# Shaping a minibinder against ribosomal protein L29

The target is 50S ribosomal protein L29 from Thermogemmatispora.

Target sequence: MYESEIARLRKRLEDEYEAARRGLTGLAAGAAQHRFITARIRNMERCHKRLAQLVGEERATAIALEVWRAR

Starting binder sequence: SEEAIVDFVVELINELSEEIKKEVIKALKKVAESPSKETLEDFRKELKRLITKSGGGEIFRLGALYELVSHRYPEKLLFEVLKKAYEKLEEEQ

The two are predicted to dock like this:
């Protein structure tokens, strides 16, 4: 029922986190990279809020921790 | 630039909930005032602890901060960044 949306949101979290992680290597290059990384983090926060609506805060937090640890 | 990194660190910390922000600043003070491999590692451990304590939304901000201080930046740069970030955060209090 919500499983495909949960899978898409998890995938988006993974992709945004990887983009943010790669952006950190360029952060010393300037403010444009700062804004790029901040945008990725805000997208991850939006995805987390949507996950919490679908599966509850505890499960959404578990998913977020899985994404962080898997990096 | 060093300043871009400092600004990012300050932003990450300022966007945290008040409870977590206070704990991060407390840990940051220790490494900023006594920079060493040991105090830097203690800061990394505290960030890791806070990641598991925080609500899901803050995991990514704390995770970005953890990744930044665990990254292969030269230690001299990290110490200067952390010192300046602490100074800016204290000025805002």

All structures and outcomes here are computed predictions, and real binding may differ.

## Binder helix 4 and its neighbors

The first mutant changes binder lysine 48 to phenylalanine and arginine 61 to histidine, and is predicted to impair binding severely. Phe48 rests on target Trp68, as the lysine does. In helix 4, His61 escapes the arginine's like-charge encounter with target Arg42, but trades a salt bridge to target Glu45 for a hydrogen bond. A backbone hydrogen bond from binder Gly57 to target His48 also disappears. These losses may matter, though neither swap is tested alone. The starting design remains the current lead.

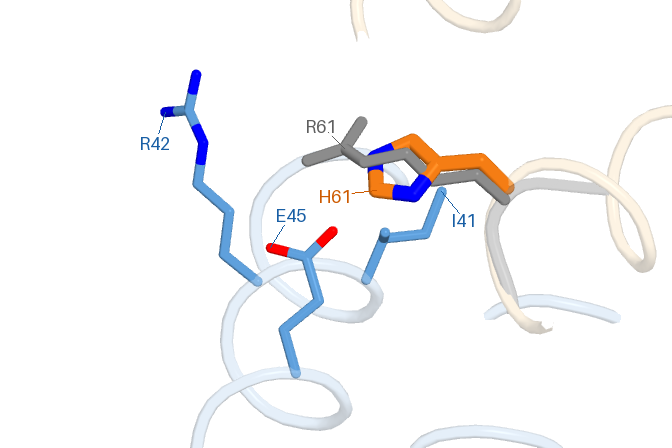
Binder arginine 61 to histidine, with the old side chain in gray, the new one in orange, and target Ile41, Arg42 and Glu45 in blue. Dashes in these pictures mark polar contacts in a single prediction; the discussion ignores those that don't recur across predictions.

Next come alanine 4 to glutamate, phenylalanine 60 to tyrosine and arginine 61 to tryptophan, which together are predicted to improve binding. Binder Tyr60 keeps the ring's contacts with target Leu13, Met44 and Ala64 and adds a hydrogen bond to His48. Binder Trp61 spreads across target Thr38, Ile41, Arg42 and Glu45, hydrogen bonding to Glu45 without bringing a positive charge near Arg42. Binder Glu4 only grazes the target around Gly30, where the alanine sits more snugly. The two rings, each combining packing with a polar bond, are a plausible source of the gain, but their shares cannot be separated. All three swaps enter the current lead.

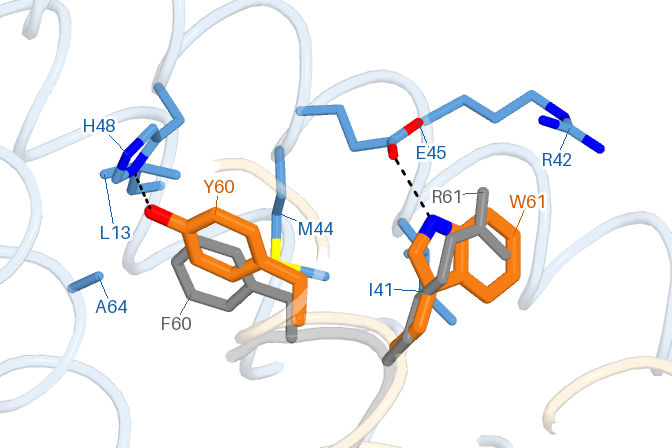
Binder phenylalanine 60 to tyrosine and arginine 61 to tryptophan, with target Leu13, Ile41, Arg42, Met44, Glu45, His48 and Ala64.

Changing isoleucine 51 to proline and leucine 68 to tyrosine is predicted to be harmful. The contacts do not show why: binder Pro51 still meets target Trp68, and binder Tyr68 stays on target Leu24 while gaining a hydrogen bond to His34. Proline lacks the backbone NH that a helix relies on, so it may strain binder helix 3. Neither swap is kept.

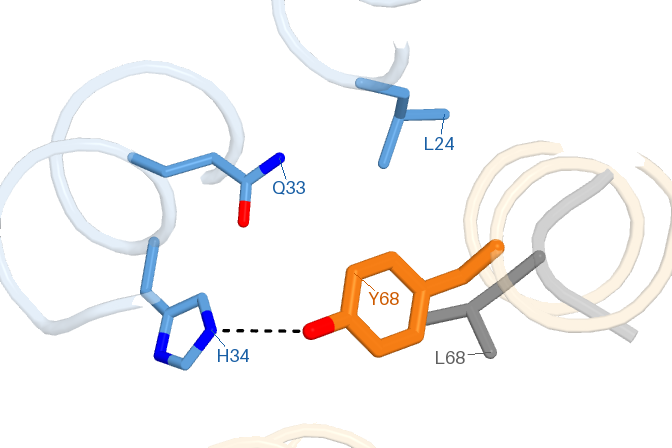
Binder leucine 68 to tyrosine, near target Leu24, Gln33 and His34.

A single swap near the start of helix 4, glycine 57 to alanine, is predicted to be harmless. The added methyl group settles against target Glu45 and His48, which glycine hardly reaches. There is evidently room for a side chain, but this one brings no clear benefit, and the current lead stands.

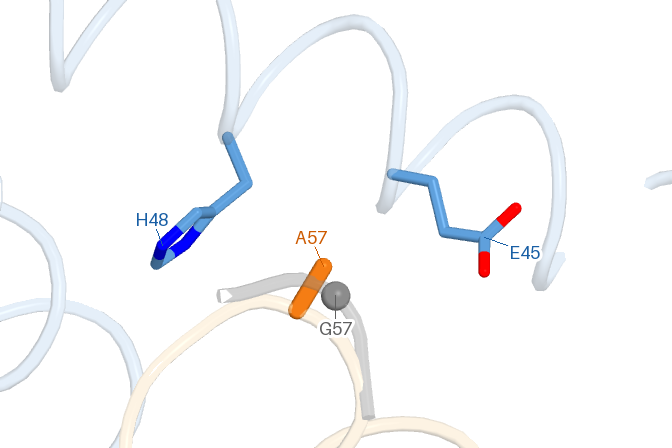
Binder glycine 57 to alanine, beside target Glu45 and His48.

The mutant combining isoleucine 5 to threonine, glycine 57 to asparagine and isoleucine 59 to tyrosine is predicted to be very harmful. Binder position 5 stays at the fringe of the interface, Asn57 leans on target Glu45, and Tyr59 adds target Leu65 to the isoleucine's contacts with Thr61 and Ala64. No lost contact explains the drop. The bulkier ring or the more polar side chains might disturb the binder's helices, and the mutant is set aside.

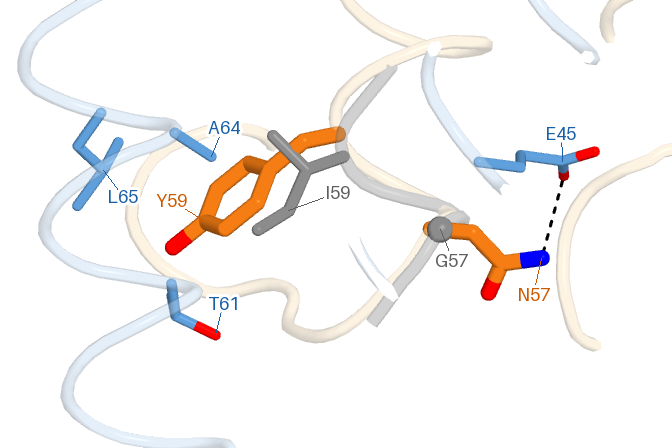
Binder isoleucine 59 to tyrosine and glycine 57 to asparagine, with target Glu45, Thr61, Ala64 and Leu65.

Swapping glutamate 4 to leucine and tryptophan 61 to phenylalanine is predicted to impair binding. Binder position 4 makes only glancing contact either way. Phe61 keeps target Ile41 and Glu45 but no longer covers Thr38 or Arg42, and without the indole NH it cannot hydrogen bond to Glu45. The smaller ring is thus the likelier cause, and the current lead is unchanged.

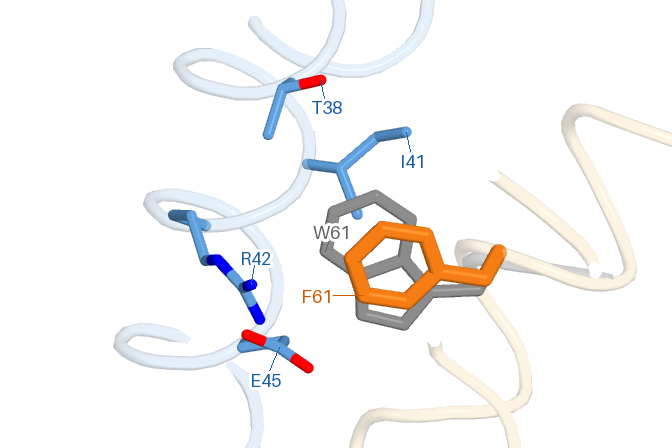
Binder tryptophan 61 to phenylalanine, facing target Thr38, Ile41, Arg42 and Glu45.

## The flanking patches around target Trp68 and His34

With lysine 48 to glycine and isoleucine 59 to valine, predicted binding stays about level. Binder Gly48 gives up the contact with target Trp68, while the shorter Val59 leaves target Thr61 and merely brushes Ala64 and Leu65. That both can be trimmed suggests that the lost contacts contribute little. The swaps are not carried forward.

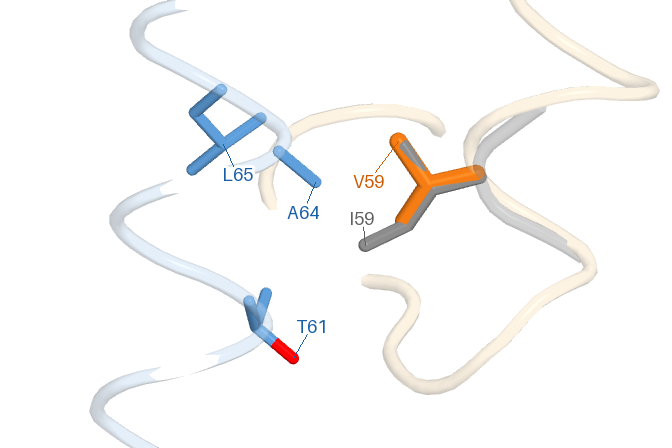
Binder isoleucine 59 to valine, near target Thr61, Ala64 and Leu65.

The next mutant carries phenylalanine 8 to glutamine, glycine 56 to glutamine and tryptophan 61 to asparagine. It is predicted to impair binding greatly. In binder helix 1, Gln8 holds on to target His34 and Ile37 but loses Thr38. In the loop before helix 4, Gln56 keeps its backbone hydrogen bond to target Glu57 and adds one to His48. Binder Asn61 retains only target Ile41 from the tryptophan's broad footprint and has no bond to Glu45. That loss is the leading suspect, although the other swaps may contribute. The current lead stays.

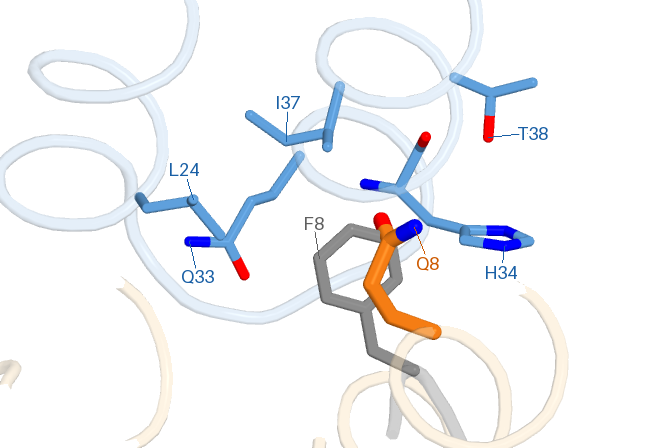
Binder phenylalanine 8 to glutamine, with target Leu24, Gln33, His34, Ile37 and Thr38.

Isoleucine 51 to leucine, paired with glycine 55 to glutamate, is predicted to be harmless. Binder Leu51 offers target Trp68 much the same hydrophobic surface as isoleucine, and loop position 55 remains only loosely associated with target Glu57 and Thr61. With little changed, neither swap is adopted.

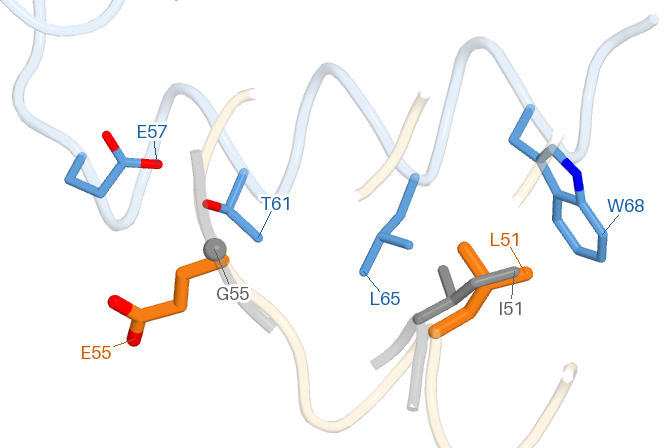
Binder isoleucine 51 to leucine and glycine 55 to glutamate, with target Glu57, Thr61, Leu65 and Trp68.

Shortening binder leucine 68 to valine makes little difference to predicted binding. Leucine lies against target Leu24, whereas valine scarcely reaches it, so this hydrophobic contact appears dispensable. The current lead keeps its leucine.

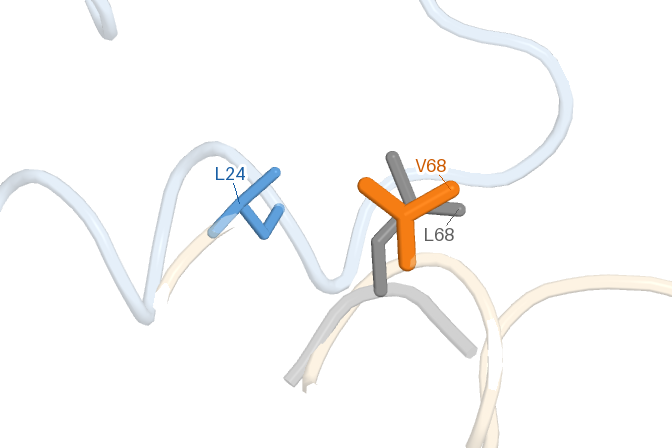
Binder leucine 68 to valine, beside target Leu24.

A mutant with phenylalanine 8 to glutamine and serine 54 to leucine is predicted to be neutral. Here binder Gln8 touches target Leu27, His34 and Ile37, and replaces the ring's packing on Thr38 with a hydrogen bond. Binder Leu54, like the serine, only skims target Thr61. The pair is not kept, but the tolerance of Gln8 suggests that the earlier glutamine mutant suffers mainly from its swaps at position 56 or 61.

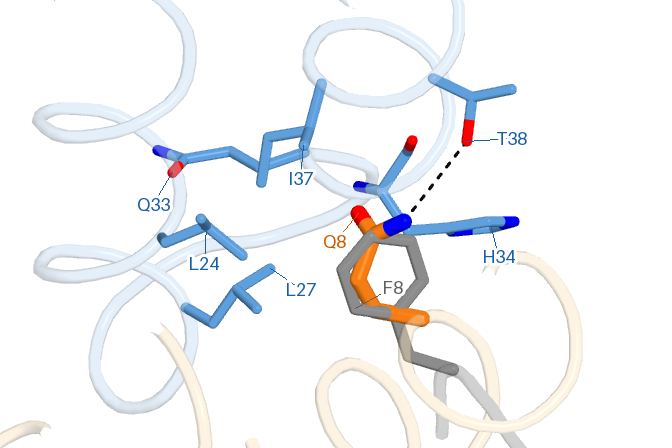
Binder phenylalanine 8 to glutamine, among target Leu24, Leu27, Gln33, His34, Ile37 and Thr38.

Changing phenylalanine 8 to leucine and lysine 48 to glutamate is predicted to be helpful. Binder Leu8 keeps target His34 and Ile37 and exchanges Thr38 for Leu27. Nearby, binder Ser1 and Ile5 also engage target Leu27, and binder Glu11 gains a hydrogen bond to target His34. Binder Glu48 lies on target Trp68 as the lysine does, despite the reversed charge. Leucine may seat helix 1 better, but the neutral Gln8 mutant gains similar contacts with Leu27, so these alone do not explain the result. Both swaps join the current lead.

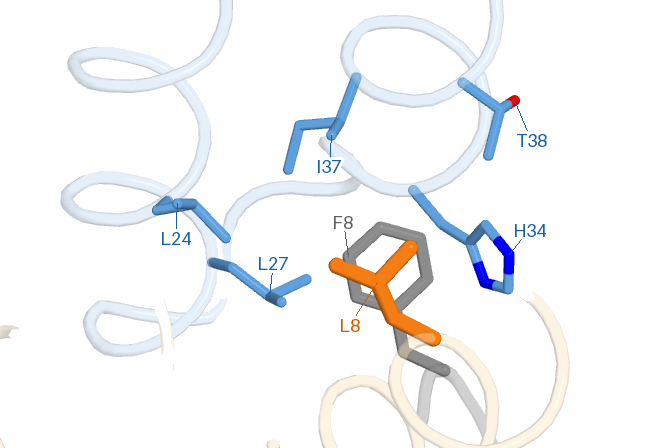
Binder phenylalanine 8 to leucine, with target Leu24, Leu27, His34, Ile37 and Thr38.

## The central face around target Ile41 and His48

On its own, glycine 57 to threonine is predicted to improve binding. Where glycine makes only faint contact, binder Thr57 fits against target Glu45 and His48 and extends to Lys49. Neither alanine nor asparagine reaches Lys49 in the earlier mutants, so the branched side chain may fill this site more completely, although those mutants have a different background. The gain comes even though binder Trp61 loses touch with target Thr38. Thr57 becomes part of the current lead.

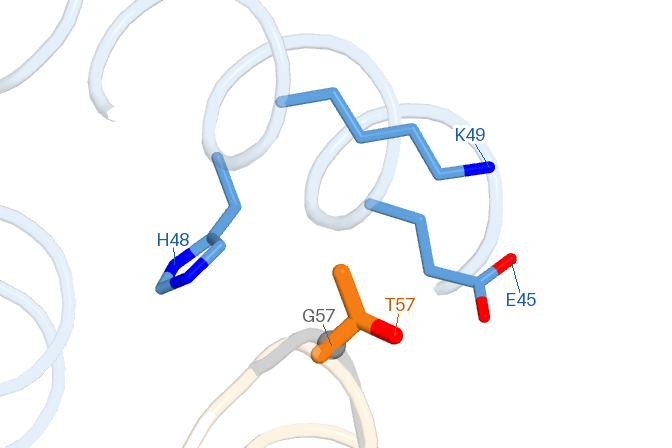
Binder glycine 57 to threonine, facing target Glu45, His48 and Lys49.

Together, tyrosine 60 to leucine and histidine 71 to tyrosine are predicted to be highly harmful. Binder Tyr71 preserves the histidine's contacts with target Leu24 and Thr25. Binder Leu60 touches target Met44 and Glu45 but loses Leu13, Ala64 and the hydrogen-bonded His48, and binder Thr57 slips off target Lys49. This points to position 60, where leucine lacks both the reach and the hydroxyl of tyrosine, though the swap is not isolated. The current lead is retained.

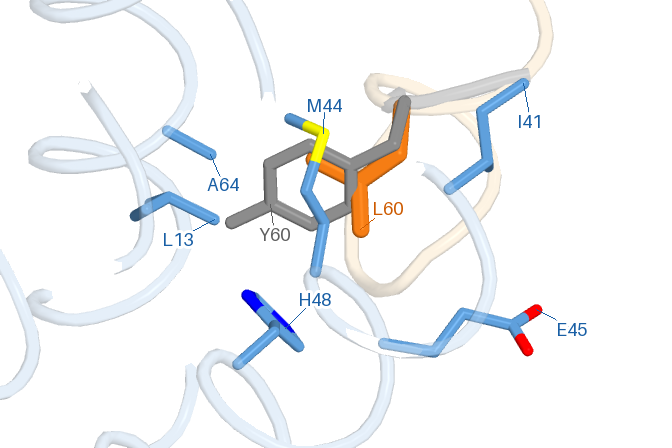
Binder tyrosine 60 to leucine, with target Leu13, Ile41, Met44, Glu45, His48 and Ala64.

The pairing of glutamate 4 to histidine with alanine 64 to isoleucine is predicted to improve binding. Binder His4 keeps target Leu27 and contacts Gly30 and Ala31 in place of His34. At binder position 64, alanine reaches only target Ile41, while isoleucine also meets Tyr17 and Ala20, plausibly burying more hydrophobic surface. Binder Glu11 gains a hydrogen bond to target Thr38 as well. Either swap could be responsible, and both pass into the current lead.

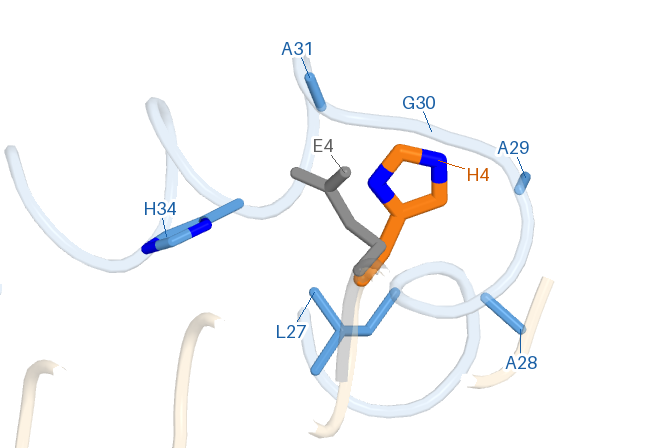
Binder glutamate 4 to histidine, alongside target Leu27 through Ala31 and His34.

The loop swap glycine 56 to serine is predicted to be harmless. Both binder residues hydrogen bond to target Glu57 and Thr61 through the backbone, which probably explains why a small side chain changes little. The glycine stays.

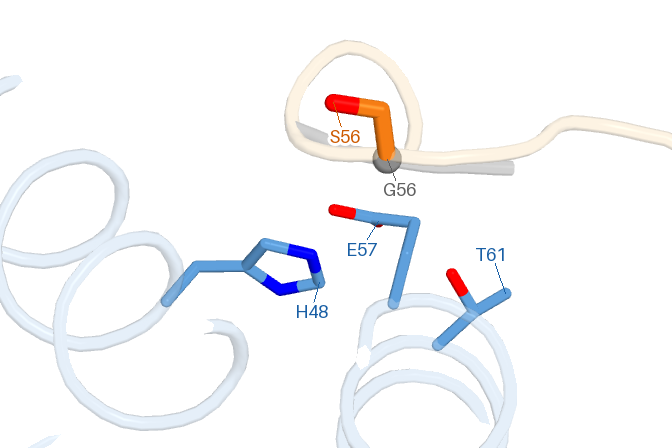
Binder glycine 56 to serine, near target His48, Glu57 and Thr61.

## The whole interface

The best design overall carries His4, Leu8, Glu48, Thr57, Tyr60, Trp61 and Ile64. It is predicted to bind far better than the starting design, and its interface is modelled with confidence.

Final binder sequence: SEEHIVDLVVELINELSEEIKKEVIKALKKVAESPSKETLEDFRKELERLITKSGGTEIYWLGILYELVSHRYPEKLLFEVLKKAYEKLEEEQ

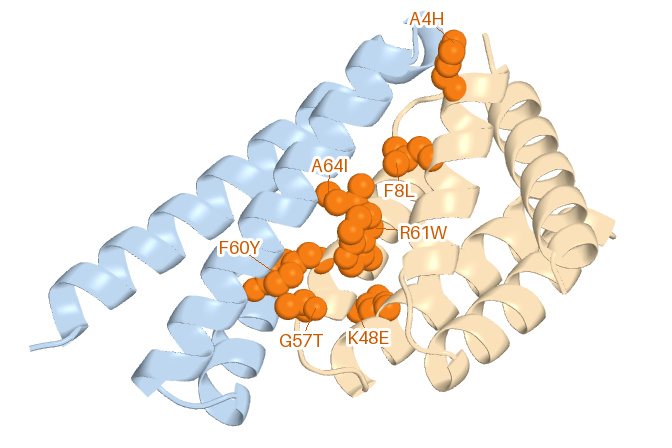
The final complex, with the target in pale blue, the binder in pale orange, and side chains that differ from the start as orange spheres.

The predictions favor an interface centered on binder helix 4, with aromatic side chains that both pack and hydrogen bond. Tyrosine at position 60 spans target Leu13, Met44 and Ala64 and bonds to His48, while tryptophan at 61 covers target Ile41 and Arg42 and bonds to Glu45. Beside them, the predictions favor a small branched threonine at 57, the only gain traced to a single swap, and a hydrophobic isoleucine at 64 reaching toward target Tyr17 and Ala20. On helix 1, the favored design sets His4 and Leu8 against the target stretch from Leu27 to Ile37.

Binder positions 48, 54 and 55 appear permissive. Positions 51, 59 and 68 accept similar aliphatic side chains, and 56 accepts glycine or serine. The swaps to avoid, all inferred from combined mutants, are smaller side chains at 60 or 61, proline within helix 3, and possibly tyrosine in place of the aliphatic residues at 59 and 68.